# Side-chain replacements in an antibody against a helix-hairpin-helix protein

The target is a Halothiobacillus helix-hairpin-helix DNA-binding motif class 1 domain-containing protein, or one domain of it: MNMWIKSLVLIFALGAGSMAYAMDKVNLNTATVTQLESVKGIGPKLAGAIVAYRQAHHGFKSLDELKSVKGIGDKKYVKIKNAFSLGAMKSTKP

The starting binder is an antibody Fv: VH: EVQLVQSGAEVKKPGESLKISCKGSGYTSTSYFIGWVRQMPGKGLEWMGMIHLRYGYTRYSPSFQGQVTISADKSITTAYLQWSSLKASDTAMYYCARRPGSIHAGGLDPWGQGTLVTVSS VL: DIVMTQTPLSSPVTLGQPASISCRSSQSLVNGNGINALSWLQQRPGQPPRLLIYKASDRASGVPDRFSGSGAGTDFTLKISRVEAEDVGVYYCMQHKQTPYTFGGGTKVEIK

The site centres on a target helix running through G48 to H57, and on the following loop, which holds H58, G59 and K61. HC and LC mark the antibody's heavy and light chains, each numbered sequentially rather than by an antibody scheme. Every structure and outcome here is predicted, and none is measured. Each variant is made from the best design so far, called the baseline, and compared with it.

## 1. LC position 99

What does T to Y at position 99, in CDR-L3, do to the design?

The variant ranks worse, so threonine stays. LC T99 lies against target H57 and hydrogen-bonds to it through both backbone and side chain. With tyrosine, the antibody has no reliably predicted placement. The ring may be too large for a spot that suits a short hydroxyl side chain.

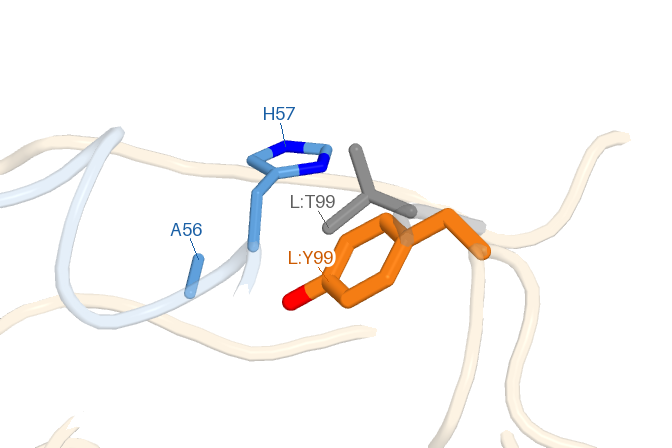
T to Y at LC position 99, with the old side chain gray, the new one orange, and target A56 and H57 blue. Throughout, dashed lines are the polar contacts of just the one model drawn; the text goes by what most predictions agree on, which may be fewer bonds.

## 2. LC position 32

How does G to S at position 32, in CDR-L1, fare?

It ranks worse and is dropped. LC G32 only grazes target H58 and K61, and the serine complex is too uncertain to interpret. The contacts do not explain the result, though the loop may need glycine's small size or backbone freedom.

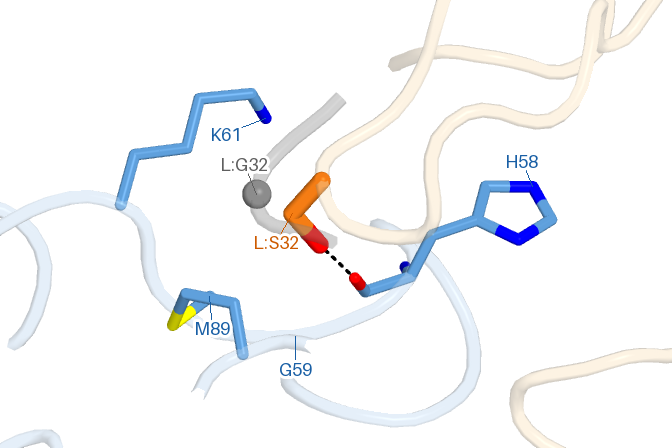
G to S at LC position 32, with target H58, G59, K61 and M89.

## 3. LC position 37

What follows from A to Y at position 37, in CDR-L1?

This variant ranks better and becomes the baseline. Both residues rest against target H58, but tyrosine offers the histidine a broad ring where alanine offers a methyl group, which plausibly improves the fit.

The heavy chain shifts too. HC F33 gains contact with target Q55 as HC I103 loses it, HC Y55 trades target V33 for A52, and HC Y57 trades target A49 for A56.

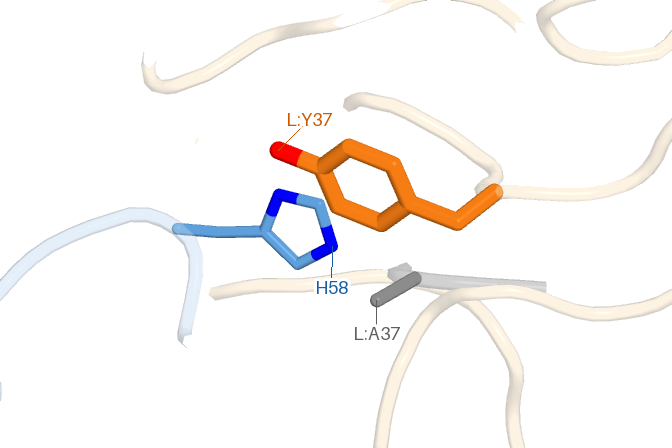
A to Y at LC position 37, with target H58.

## 4. LC position 37

Where does Y to I at position 37 leave the design?

It ranks far worse, and tyrosine is kept. The baseline holds LC Y37 against target H58, whereas isoleucine yields no dependable model of the complex. Hydrophobicity alone seems insufficient: a branched side chain may fit poorly where a flat ring fits well.

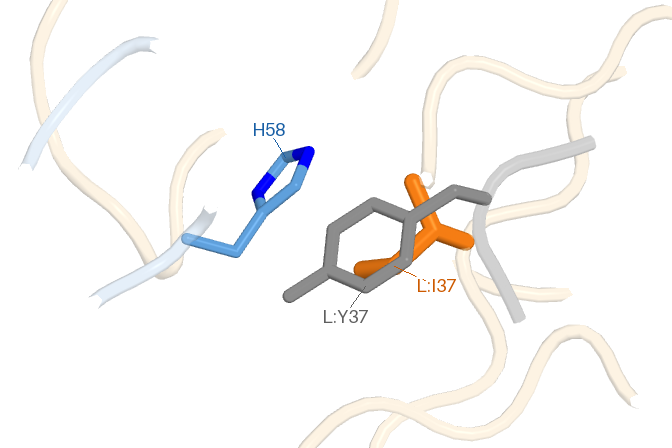
Y to I at LC position 37, with target H58.

## 5. LC position 96

What is the effect of H to D at position 96, in CDR-L3?

The design ranks better, and aspartate is carried forward. Either residue hydrogen-bonds to target H58 through its own backbone, so that contact does not explain the gain.

Elsewhere, HC R59 gains a hydrogen bond to the backbone of target S68. HC Y55 returns from target A52 to V33, HC Y57 returns from target A56 to A49, and HC I103 leaves target G59. The smaller side chain may let the antibody settle differently.

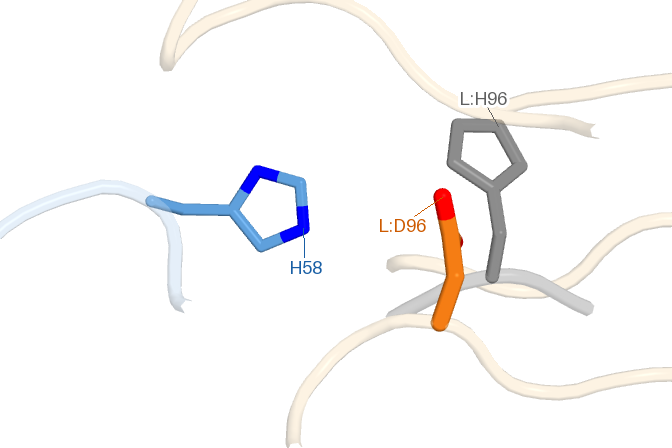
H to D at LC position 96, with target H58.

## 6. LC position 99

How does T to K at position 99 compare with the baseline?

Lysine ranks worse and is not kept. It still hydrogen-bonds to target H57, but lacks threonine's backbone bond and close packing. HC F33 also loses target A52, while the packing shifts of variant 5 reverse. Together with the tyrosine result, this suggests that the position needs a compact residue.

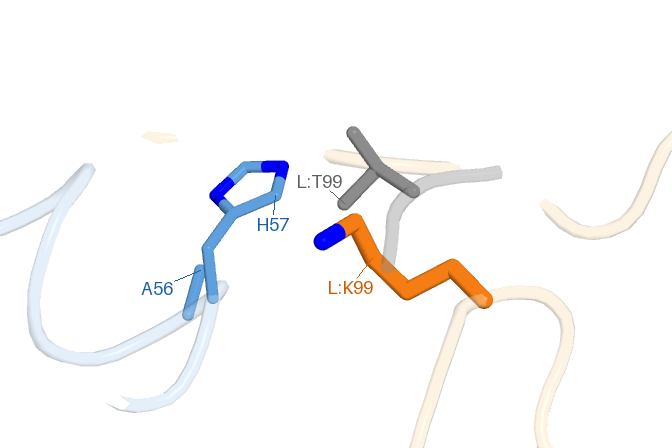
T to K at LC position 99, with target A56 and H57.

## 7. HC position 104

What happens with H to M at position 104, in CDR-H3?

The ranking is about the same, and the baseline stands. HC H104, bonded to the backbone of target K90 in the starting design, by now only brushes target K93. Methionine finds no lasting contact, so little seems at stake here. HC Y57 gains packing and a hydrogen bond with target K70, without evident benefit.

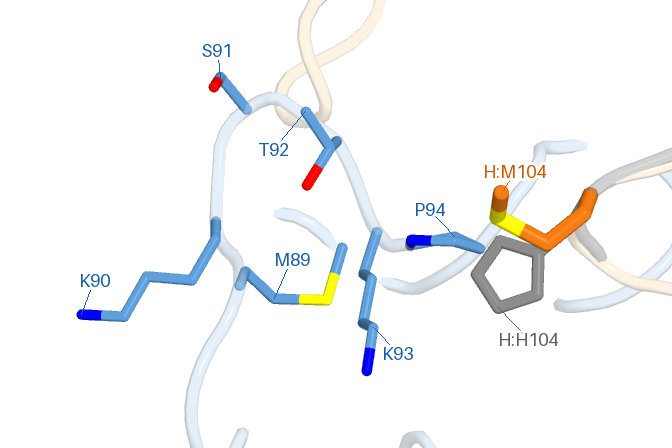
H to M at HC position 104, with target M89 through P94.

## 8. HC position 101

What does G to Q at position 101, in CDR-H3, bring?

The result ranks worse, so glycine remains. The backbone of HC G101 hydrogen-bonds to target Q55, which glutamine merely skims. A side chain here probably disturbs the loop's close approach. HC F33 loses its packing with target Q55, as does HC R99 with target A56. New hydrogen bonds from HC S31 to target Q55 and from the HC A105 backbone to target H58 do not compensate.

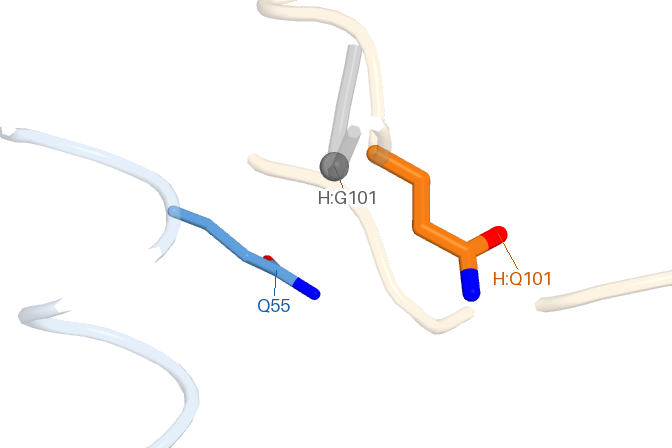
G to Q at HC position 101, with target Q55.

## 9. HC position 102

How does the design respond to S to R at position 102, in CDR-H3?

It ranks about level with the baseline, which keeps serine. Both residues make only glancing contact with target Q55. Tolerance of so large a change in size and charge suggests that this side chain lies outside the tightly fitted interface.

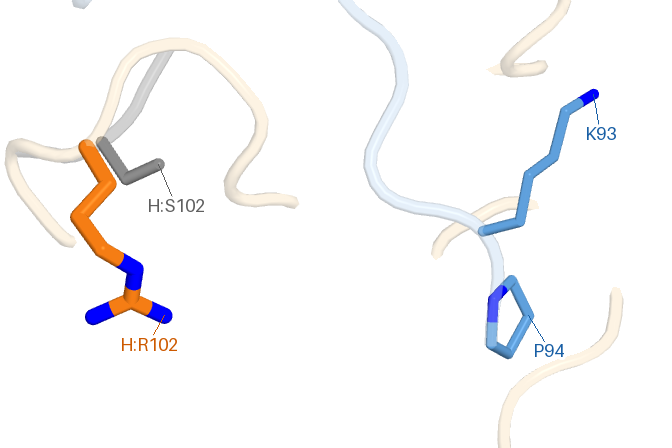
S to R at HC position 102, with target K93 and P94.

## 10. HC position 57

What comes of Y to K at position 57, in CDR-H2?

The variant ranks far worse and is set aside. HC Y57 covers target A49 and A52 on the helix, and with lysine no trustworthy arrangement emerges. These alanines form a nonpolar patch that likely suits a ring better than a flexible, charged chain.

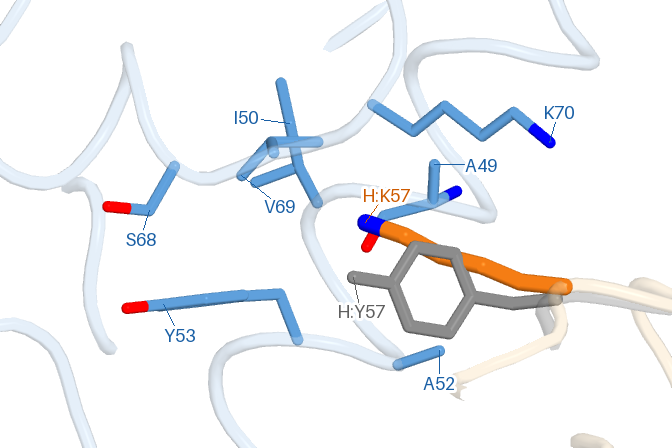
Y to K at HC position 57, laid onto the earlier design's pose, with target A49, I50, A52, Y53, S68, V69 and K70.

## 11. LC position 37

How does Y to E at position 37 turn out?

Glutamate ranks far worse, leaving the baseline unchanged. It keeps contact with target H58 and even adds a hydrogen bond to it. However, LC N31 loses its bonds to target K61 and the H58 backbone, resting against H58 instead, and HC R99 loses its packing with target A56. The new bond apparently cannot repay the loss of the ring and these other contacts.

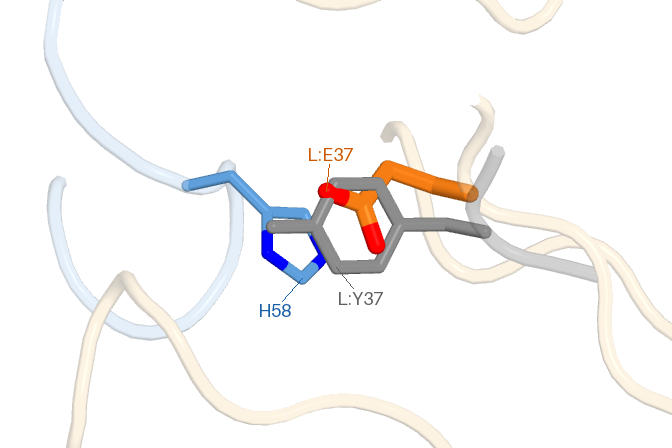
Y to E at LC position 37, with target H58.

## 12. LC position 37

Where does Y to H at position 37 rank?

It ranks worse, so tyrosine stays. Histidine keeps the packing against target H58 and adds a hydrogen bond. HC R99 also gains a bond to the backbone of target A56, and LC N33 meets target M89. These gains do not explain the drop. Since histidine costs less than isoleucine or glutamate, a ring seems to help, with tyrosine's larger one preferred.

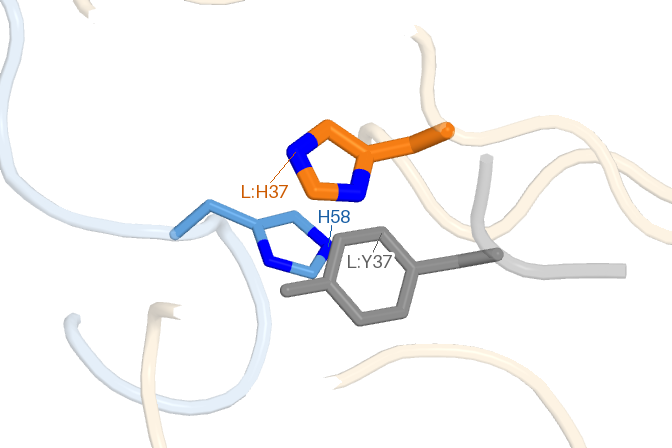
Y to H at LC position 37, with target H58.

## 13. HC position 31

What results from S to N at position 31, in CDR-H1?

Asparagine ranks better and joins the baseline. HC S31 hydrogen-bonds to target Q55 in the starting design, but by this stage scarcely reaches it. HC N31 makes that bond with no other contact changing. Its longer amide side chain, able to donate and accept hydrogen bonds, probably spans the gap more easily.

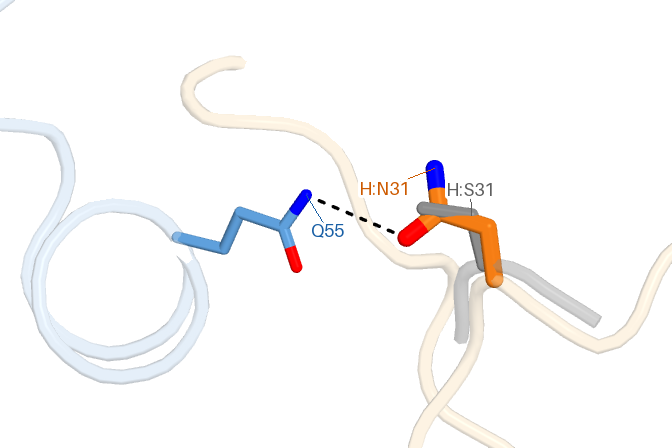
S to N at HC position 31, with target Q55.

## 14. HC position 99

How does R to V at position 99, in CDR-H3, affect the design?

The replacement ranks worse, and arginine is retained. HC R99 hydrogen-bonds to the backbone of target Q55 and lies against target A56. Valine makes no consistent contact, and HC F33 loses target Q55 as well. Valine seems too short to reach the helix, and its side chain has no hydrogen-bond donor.

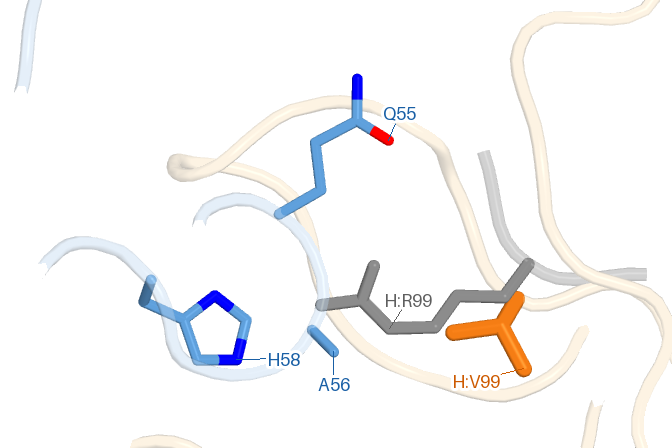
R to V at HC position 99, with target Q55, A56 and H58.

## 15. HC position 52

What is the outcome of H to W at position 52, in CDR-H2?

Tryptophan ranks far worse, so histidine stays. HC H52 sits against target A52 while hydrogen-bonding to target Q55, and the variant cannot be placed with confidence. The larger double ring may crowd the helix and fail to reproduce that bond.

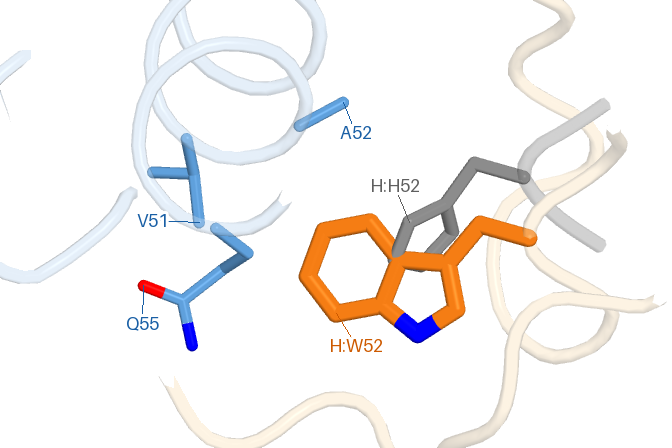
H to W at HC position 52, with target V51, A52 and Q55.

## The resulting design

The best design is variant 13: VH: EVQLVQSGAEVKKPGESLKISCKGSGYTSTNYFIGWVRQMPGKGLEWMGMIHLRYGYTRYSPSFQGQVTISADKSITTAYLQWSSLKASDTAMYYCARRPGSIHAGGLDPWGQGTLVTVSS VL: DIVMTQTPLSSPVTLGQPASISCRSSQSLVNGNGINYLSWLQQRPGQPPRLLIYKASDRASGVPDRFSGSGAGTDFTLKISRVEAEDVGVYYCMQDKQTPYTFGGGTKVEIK

It carries A to Y at LC position 37, H to D at LC position 96 and S to N at HC position 31. It ranks far better than the start, and its interface is predicted with confidence.

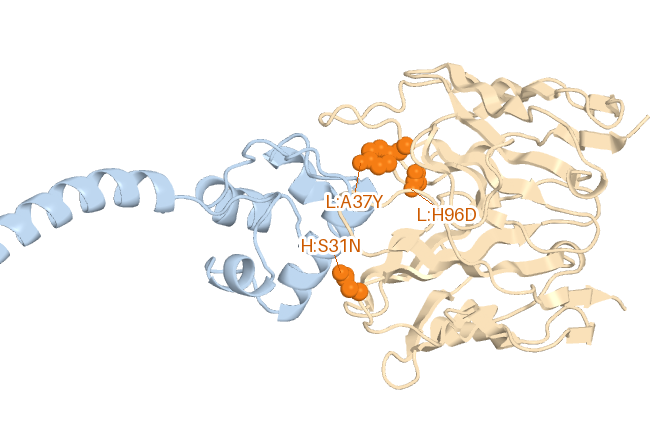
The whole final complex, with the target pale blue, the binder pale orange and the side chains that differ from the start as orange spheres.

## What this target wants

Along the target helix, the predictions favor an aromatic ring at HC 57 over target A49 and A52, and a modest polar ring at HC 52. Around target Q55, they favor asparagine at HC 31, a long hydrogen-bond donor at HC 99 and glycine at HC 101. HC F33, M50, Y55 and R59 and LC N31 and Y101 also contact the target, though no variant tests them.

At target H57 and H58, the predictions favor a compact threonine at LC 99, tyrosine's broad ring at LC 37 and aspartate over histidine at LC 96, with glycine kept at LC 32. HC 102 and 104 tolerate the replacements tried.

The predictions disfavor extra bulk at closely fitted positions, charged chains in place of the tyrosines at HC 57 and LC 37, and trading the LC 37 tyrosine for an added hydrogen bond to target H58.